# Editing an antibody Fv against a ribonuclease P protein

The target was the ribonuclease P protein component from an unclassified member of candidate division Zixibacteria.

Target sequence: MKDESLPKLLILKSKKEFEEVFEKGSRKSSGNLTIYCYTSNQPGIKFGFLADKRIKKSVSRNKLKRWLREIVRKNKEKFSSGQKTIFFAKKEALDKTYWDLYADFEKLFE

Starting Fv, with heavy (HC) and light (LC) chains each numbered sequentially: VH: QVQLQESGPGLVKPSETLSLTCTVSGGSVSNTALEWGWIRQPPGKGLEWIGSIYYGESPYYNPSLKSRVTISVDTSKNQFSLKMNSMTAADTAVYYCARAQPLIVVGPEFEATMTFVYWGQGTLVTVSS VL: QSALTQPPSVSGAPGQRVAISCTGSSATISDDNYVHWYQQLPRTAPKLLIYGNDQRYSGVPDRFSGSQSGTSASLVITGLQPEDEADYFCQSWDSDLEAKVFGTGTKVTVL

Co-folded model of the target and the binder:
């Protein structure tokens, strides 16, 4: 029925791709989550995932990125062709739950 | 091509207020992903960060200058500005405006750091009686 | 005073290697922040050289390199050229002051 996977084709992979979004896009923040979004003239949607380097353990950073990928996977319909969106887990997210991040996501996409 | 240009008086009397403006072309001061900063350099000396602002957020300042500095944005003119009260001879310096943006640090994981990439040419402000 | 301390000057002949230290504290240089390096030619604005401790900005020759260890950072110029004669500044975030801080600056002279 509905494909809810987030395939690798939808992932920003290069330094240049991330920096394009930073330079041309806009930023919005909620308690534990910051997003950067740029709408390009190229078709398709792309996503990037970052975590604050002050989160010392790699397992913790990877967990936060994995949670953000899952939130995006379940909400792909909120994104339009041409959008490139970077999700940044703030330091404050370290001691939070998946549902705390989901609430931040919902607030940023109201 | 992003360009920044400082403007304002080159001479300020002691105890008076400095007012400088940075005009941005090739980009927008209302881009919320970017940080707009002021940095100064006394003649023959080093650089001192004065403060910065993200559009739509409160500015933040060097604690040593905080009590007399105000940074603001004027979207209608695509400018951001610096006011510094109570100027003294020690405030004589070249004043730069600058734009910081996230750049990717490549390592085991990608990380981002805000970095001043674009600078104005600077304007000398002399404080003299 | 939470300064980043650099030697006031270093010199070398063309083709030589020079190194510029940037000495801080746990508040200014650590695993929790990044050191950036700027070059300032006479009568010009600073120009970004190295960001994120060791990343060369676009267009910067590979003879420039940066590193960080403990509470110190270093900028190294190999194959020194006459056009490298300039002032060099490190920059970081001071977590105690919650402020951006620049190093004291180093004048590089090409002999």
């Amino acid at each position: 029925m509905k494909d809810e996977s987030l395939p690798k084709l939808l992932i920003l992979k290069s330094k240049k791709e991330f920096e394009e979004v930073f330079e041309k896009g806009s930023r919005k923040s909620s308690g534990n989550l910051t997003i950067y979004c740029y709408t390009s003239n190229q078709p398709g949607i792309k996503f990037g995932f970052l975590a604050d380097k002050r989160i010392k353990k790699s397992v913790s950073r990877n967990k936060l990125k994995r949670w953000l990928r899952e939130i995006v996977r379940k909400n792909k319909e909120k994104f339009s062709s041409g959008q490139k969106t970077i999700f940044f887990a703030k330091k404050e997210a370290l001691d939070k739950t998946y549902w705390d991040l989901y609430a931040d996501f919902e607030k940023l996409f109201e | 091509q992003v360009q920044l240009q400082e403007s304002g008086p080159g001479l300020v009397k002691p105890s008076e207020t400095l007012s400088l403006t940075c005009t941005v072309s090739g980009g927008s001061v209302s881009n919320t992903a970017l940080e707009w900063g002021w940095i100064r350099q006394p003649p023959g000396k080093g650089l001192e960060w004065i403060g910065s602002i993200y559009y739509g957020e409160s500015p933040y300042y060097n604690p040593s200058l905080k009590s007399r500095v105000t940074i603001s944005v004027d979207t209608s003119k695509n400018q951001f500005s610096l006011k510094m009260n109570s100027m003294t001879a020690a405030d004589t310096a070249v004043y730069y405006c600058a734009r910081a943006q996230p750049l990717i640090v490549v390592g085991p994981e990608f990380e981002a750091t805000m970095t001043f990439v674009y600078w104005g040419q600077g304007t000398l402000v002399t404080v003299s009686s | 005073q939470s300064a980043l301390t650099q030697p006031p000057s270093v010199s070398g002949a063309p083709g030589q290697r020079v190194a510029i230290s940037c000495t801080g504290s746990s508040a200014t240089i650590s695993d929790d922040n990044y050191v950036h390096w700027y070059q300032q030619l006479p009568r010009t604005a600073p120009k970004l050289l190295i960001y994120g401790n060791d990343q060369r900005y676009s267009g910067v020759p590979d003879r420039f390199s940066g590193s960080q260890s403990g509470t110190s950072a270093s900028l190294v110029i190999t194959g020194l050229q006459p056009e490298d004669e300039a002032d060099y500044f490190c920059q970081s975030w001071d977590s105690d002051l919650e402020a951006k801080v620049f190093g004291t600056g180093t004048k590089v002279t090409v002999l």

All structures and changes in binding described here came from prediction, not from measurement.

## HC A33→P + F110→R

HC A33→P + F110→R was predicted to diminish binding relative to the starting design, which remained the parent. HC A33, in CDR-H1, had packed against target S26 and Y36, and HC F110, in CDR-H3, against target S14 and F18. The variant could not be placed reliably on the target. Proline may have strained its loop, or arginine may have been a poor substitute for an aromatic ring on this lysine-rich surface; the two effects could not be separated.

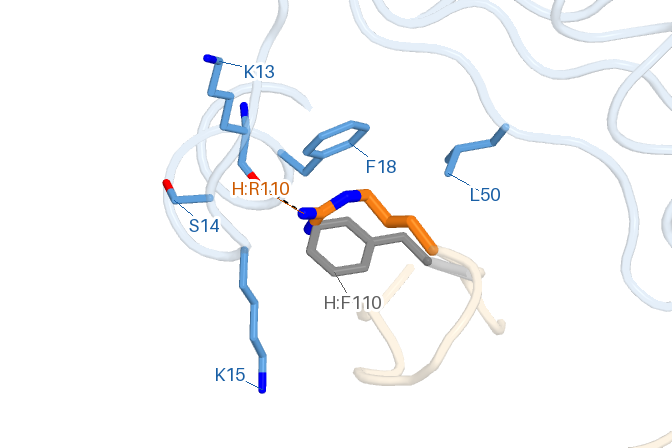
HC F110→R near target S14, K15 and F18, with the old side chain gray, the new one orange and target residues blue. In every panel, a dashed line is a polar contact in that particular model; the text counts only contacts that most of the models share.

## HC T32→E

Predicted affinity was about the same with HC T32→E, so the parent was retained. The CDR-H1 threonine had packed against target R27 and hydrogen-bonded to its backbone. Glutamate kept only the packing, forming no salt bridge despite the opposite charges. Elsewhere, HC V106 reached target K15 and HC E111 paired with target R61, while HC A33 left target S26 and HC R99 lost its salt bridge to target E23. Gains and losses may have cancelled.

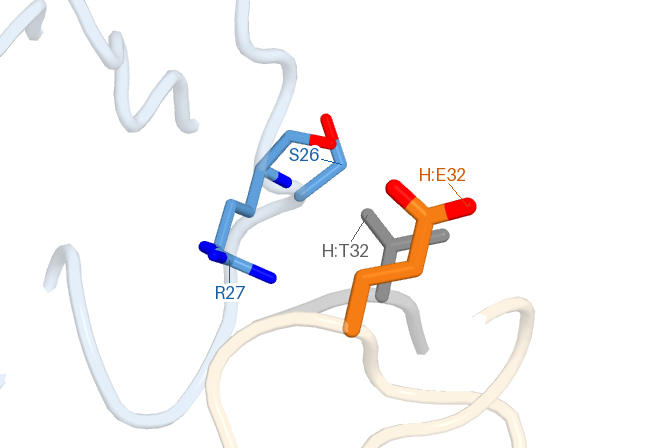
HC T32→E beside target S26 and R27.

## HC I104→F

The calculation disfavored HC I104→F, and it was dropped. In the parent, this CDR-H3 isoleucine lay against K15, F18, E19 and F22 on a target helix, with its backbone hydrogen-bonded to target E19. Phenylalanine yielded no dependable model of the complex. A broad, rigid ring probably could not fit where the smaller branched side chain had.

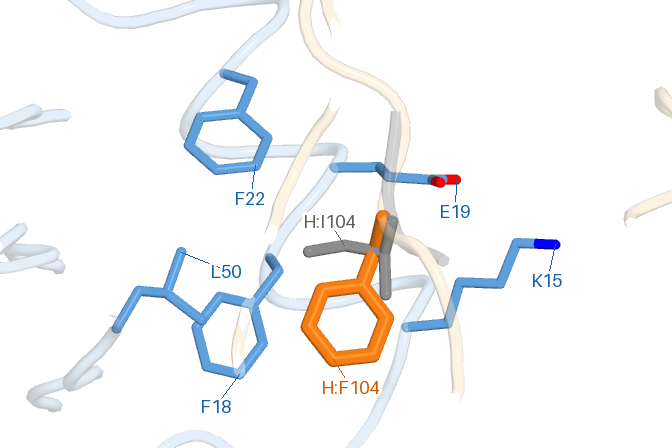
HC I104→F, overlaid on the parent's pose, with target K15, F18, E19 and F22.

## HC A112→F

HC A112→F was predicted to boost binding greatly and became the new parent. The CDR-H3 alanine had touched only target F22, whereas phenylalanine also reached target Y36, L50 and F88. These residues formed a hydrophobic patch between helix and strands, and covering more of it was the likely source of the gain. HC F110 also picked up target K15, while HC T32 stopped packing against target R27.

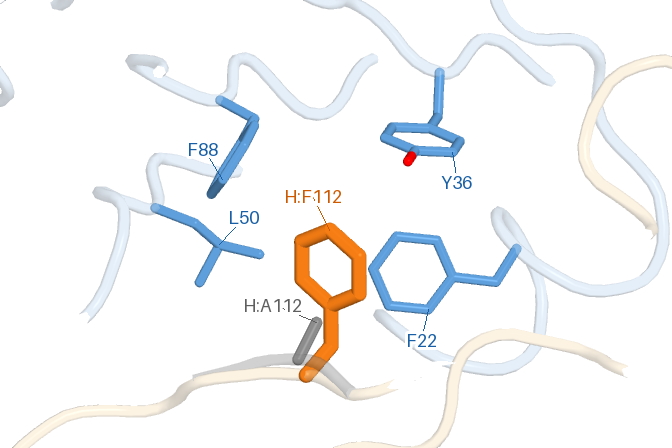
HC A112→F among target F22, Y36, L50 and F88.

## HC R99→K + F112→W

The CDR-H3 variant HC R99→K + F112→W underperformed in silico and was set aside. Arginine had formed a salt bridge with target E23, but lysine, shorter and lacking the forked guanidinium group, made no lasting contact despite carrying the same charge. Tryptophan still packed against target F22, L50 and F88, though not Y36. The broken salt bridge, the bulkier ring or both could have been responsible.

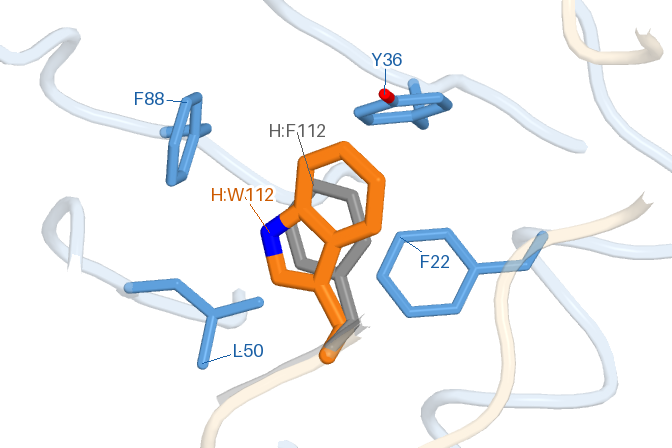
HC F112→W with target F22, Y36, L50 and F88.

## LC S95→E

With LC S95→E, predicted affinity was lower, and the parent stood. The CDR-L3 serine had made no persistent target contact, and glutamate only grazed target R54. The contacts did not explain the decline, although a carboxylate that sheds water without gaining a firm partner can be costly.

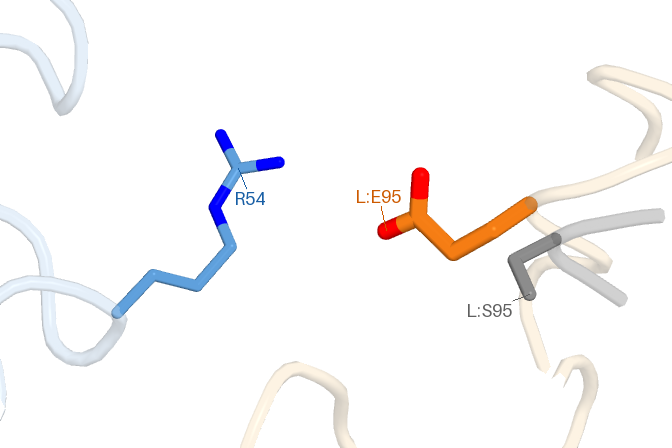
LC S95→E near target R54.

## HC T32→Q

HC T32→Q was strongly disfavored by the calculation and was discarded. Threonine had still been hydrogen-bonded to the backbone of target R27, and with glutamine the binding arrangement became uncertain. Neither added length nor loss of that bond seemed a sufficient explanation, since the similarly sized glutamate had been tolerated without it. Glutamate's charge may have compensated near the arginine, but the two edits were also made in different parents.

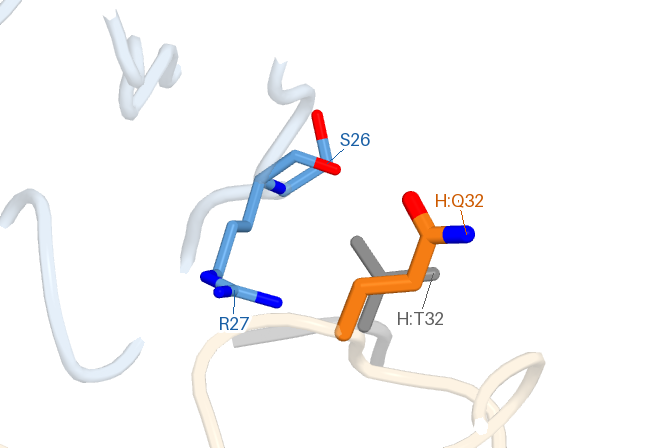
HC T32→Q beside target S26 and R27.

## HC F112→P

HC F112→P outperformed the parent in silico and replaced it. Proline gave up phenylalanine's contact with target Y36 but held on to target F22, L50 and F88. Contacts alone therefore did not account for the gain. Because proline restricts the backbone, it may have steadied CDR-H3 while still presenting a nonpolar ring to the patch.

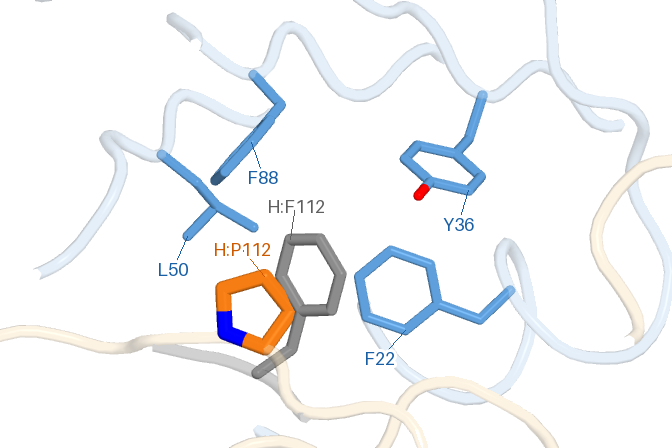
HC F112→P among target F22, Y36, L50 and F88.

## HC E111→H

Predicted affinity was much higher with HC E111→H, which was carried forward. In the parent, this CDR-H3 glutamate had packed against target K53 without forming a salt bridge. Histidine preserved that packing and added a hydrogen bond to the backbone of target A51. Its ring can donate a hydrogen bond, as a charged carboxylate cannot, and this may have mattered more than a negative charge near the basic target loop.

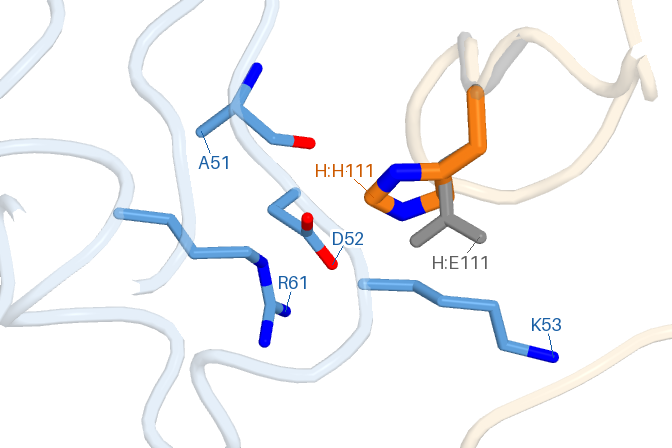
HC E111→H with target A51, D52, K53 and R61.

## LC W93→Y

LC W93→Y left predicted binding essentially unchanged and was not adopted. Neither tryptophan nor tyrosine at this CDR-L3 position engaged the target consistently, so the aromatic swap probably had little to alter at the interface.

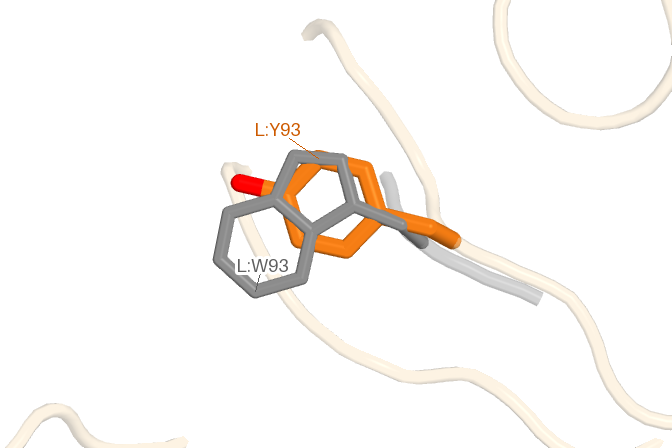
LC W93→Y, with no target residue near enough to be drawn.

## HC Y55→S

The calculation was indifferent to HC Y55→S, and the parent stayed. The CDR-H2 tyrosine had no stable target contact, nor did serine. Even a large ring appeared dispensable here, although its neighbor HC Y54 packed against target R27.

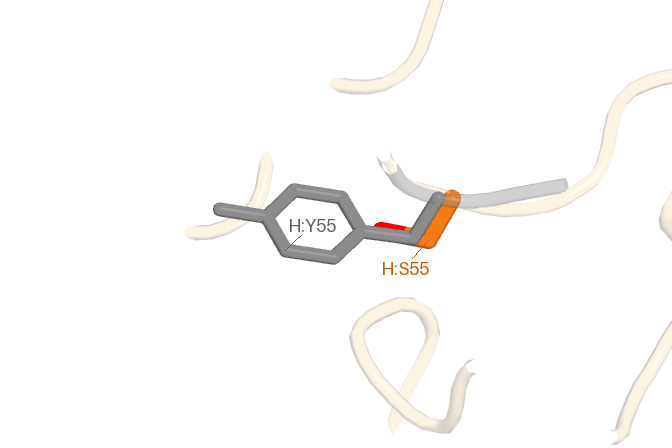
HC Y55→S, with no target residue within drawing range.

## HC E35→Q + P102→K

Together, HC E35→Q + P102→K were predicted to boost binding, and both entered the parent. HC position 35, in CDR-H1, stayed off the target with either residue. In CDR-H3, proline had packed against target F22 alone; lysine kept that contact, packed against target Y36 and hydrogen-bonded to it. Lysine's hydrocarbon stem and polar tip plausibly suited these aromatic residues, although an indirect benefit from neutralizing HC E35 could not be excluded. Meanwhile, HC N31 lost its hydrogen bond to the backbone of target G25.

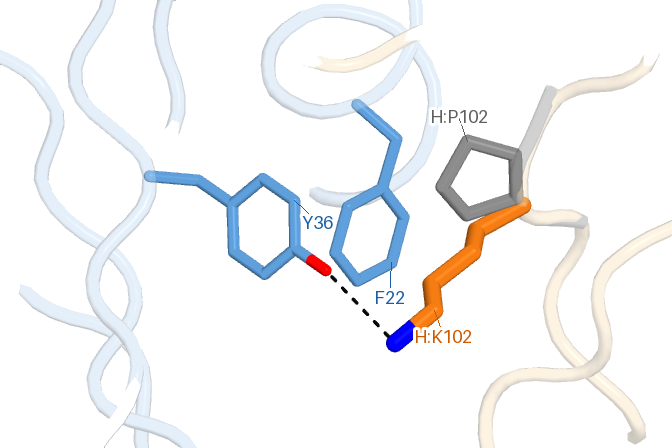
HC P102→K next to target F22 and Y36.

## LC N33→E + Y34→D

LC N33→E + Y34→D, both in CDR-L1, performed about as well as the parent in silico and were not kept. The asparagine had made a backbone hydrogen bond with target K53, whereas glutamate merely brushed target K53 and R54. Aspartate replaced tyrosine's packing on target K53 with a salt bridge, and HC H111 lost its bond to the backbone of target A51. The new ion pair apparently did no more than offset these losses.

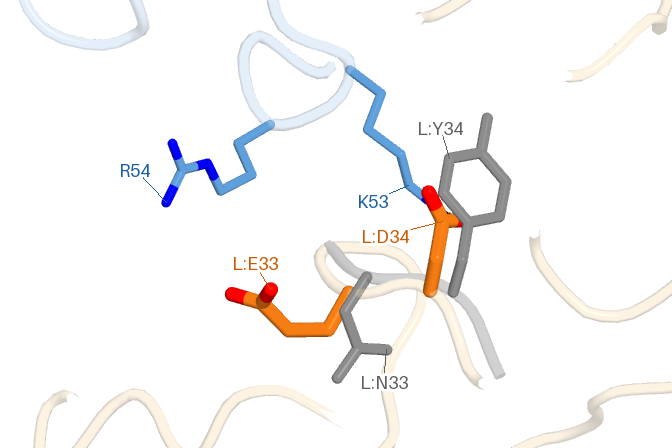
LC N33→E + Y34→D near target K53 and R54.

## HC K102→P + P112→A

Predicted affinity was lower for HC K102→P + P112→A, which restored two starting residues, so the parent was kept. HC position 102 lost its packing and hydrogen bond with target Y36, and HC position 112 no longer reached target L50 or F88, leaving each on target F22 alone. LC N33 also lost its backbone hydrogen bond with target K53. The result supported the value of covering the hydrophobic patch without showing which edit mattered more.

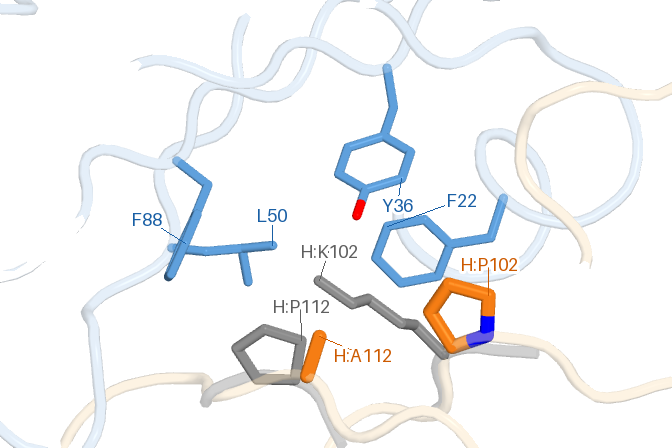
HC K102→P + P112→A with target F22, Y36, L50 and F88.

## HC L34→T

HC L34→T made no appreciable difference to predicted affinity and was passed over. Leucine and threonine alike only skimmed target F22 and E23, suggesting that this CDR-H1 side chain contributed little directly.

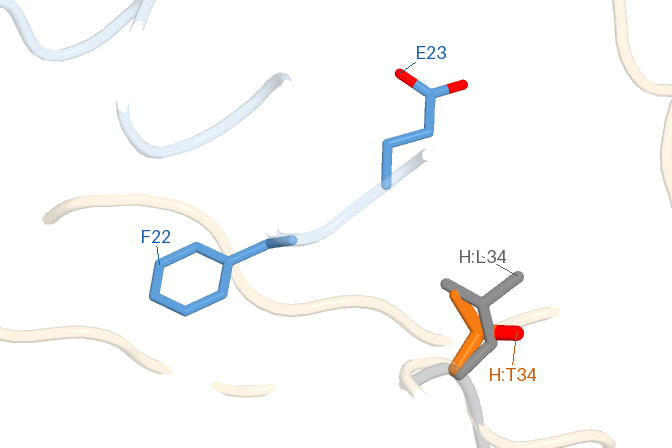
HC L34→T near target F22 and E23.

## LC Y51→R

The framework edit LC Y51→R was neither favored nor disfavored by the calculation, leaving the parent in place. Tyrosine had hydrogen-bonded to target K15. Arginine instead formed a salt bridge with target E19, but brought its positive charge close to that of target K15. Attraction and repulsion may have roughly balanced.

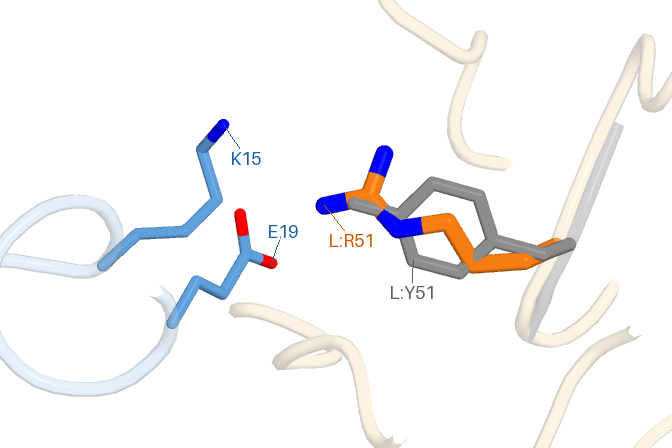
LC Y51→R with target K15 and E19.

## LC Y34→F

Predicted binding held steady with LC Y34→F, and the edit was not taken up. Phenylalanine packed against target K53 as tyrosine had, implying that the hydroxyl group added little at this CDR-L1 position.

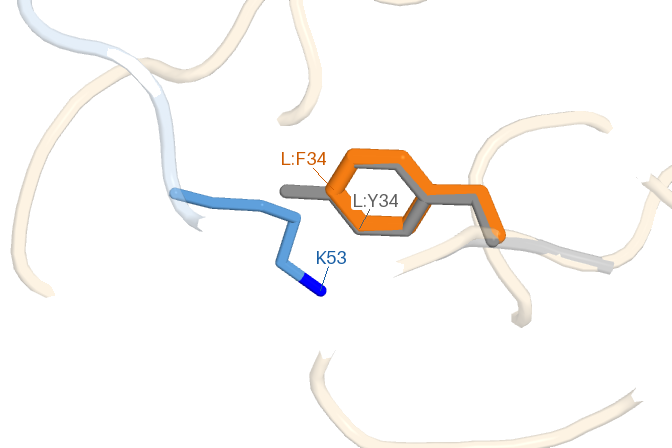
LC Y34→F beside target K53.

## The resulting design

The best design carried HC E35→Q + P102→K + E111→H + A112→P, with the LC unchanged. Its predicted affinity was much higher than that of the starting design, and its interface was modelled with confidence.

Final sequence: VH: QVQLQESGPGLVKPSETLSLTCTVSGGSVSNTALQWGWIRQPPGKGLEWIGSIYYGESPYYNPSLKSRVTISVDTSKNQFSLKMNSMTAADTAVYYCARAQKLIVVGPEFHPTMTFVYWGQGTLVTVSS VL: QSALTQPPSVSGAPGQRVAISCTGSSATISDDNYVHWYQQLPRTAPKLLIYGNDQRYSGVPDRFSGSQSGTSASLVITGLQPEDEADYFCQSWDSDLEAKVFGTGTKVTVL

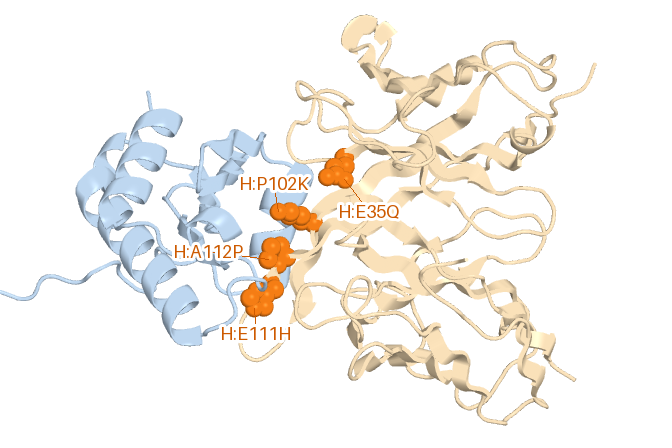
The whole final complex, with the target pale blue, the binder pale orange and side chains that differ from the start as orange spheres.

## What the predictions favored for this target

The predictions favored a CDR-H3 that covered the hydrophobic patch around target F22. HC position 112 did best with a nonpolar ring reaching target L50 and F88, proline ahead of phenylalanine and both ahead of alanine. Histidine was preferred at HC 111, where it bonded to the backbone of target A51. Lysine at HC 102, introduced alongside HC Q35, engaged target Y36, while isoleucine suited HC 104 on the target helix.

Around this core, the preferred model kept HC F110 on target F18, HC T32 bonded to the backbone of target R27, and an aromatic ring at LC 34 on target K53. It also retained salt bridges from HC R99 to target E23, HC E57 to target R27, HC E109 to target R61 and K65, and LC D32 to target K56, none of which was probed by editing that binder residue alone.

The calculation argued against phenylalanine at HC 104, glutamine at HC 32 and glutamate at LC 95, and against the pairs HC A33→P + F110→R and HC R99→K + F112→W. Although the target was rich in basic residues, no variant that added acidic side chains improved predicted binding. Close nonpolar packing and well-placed hydrogen bonds appeared to count for more.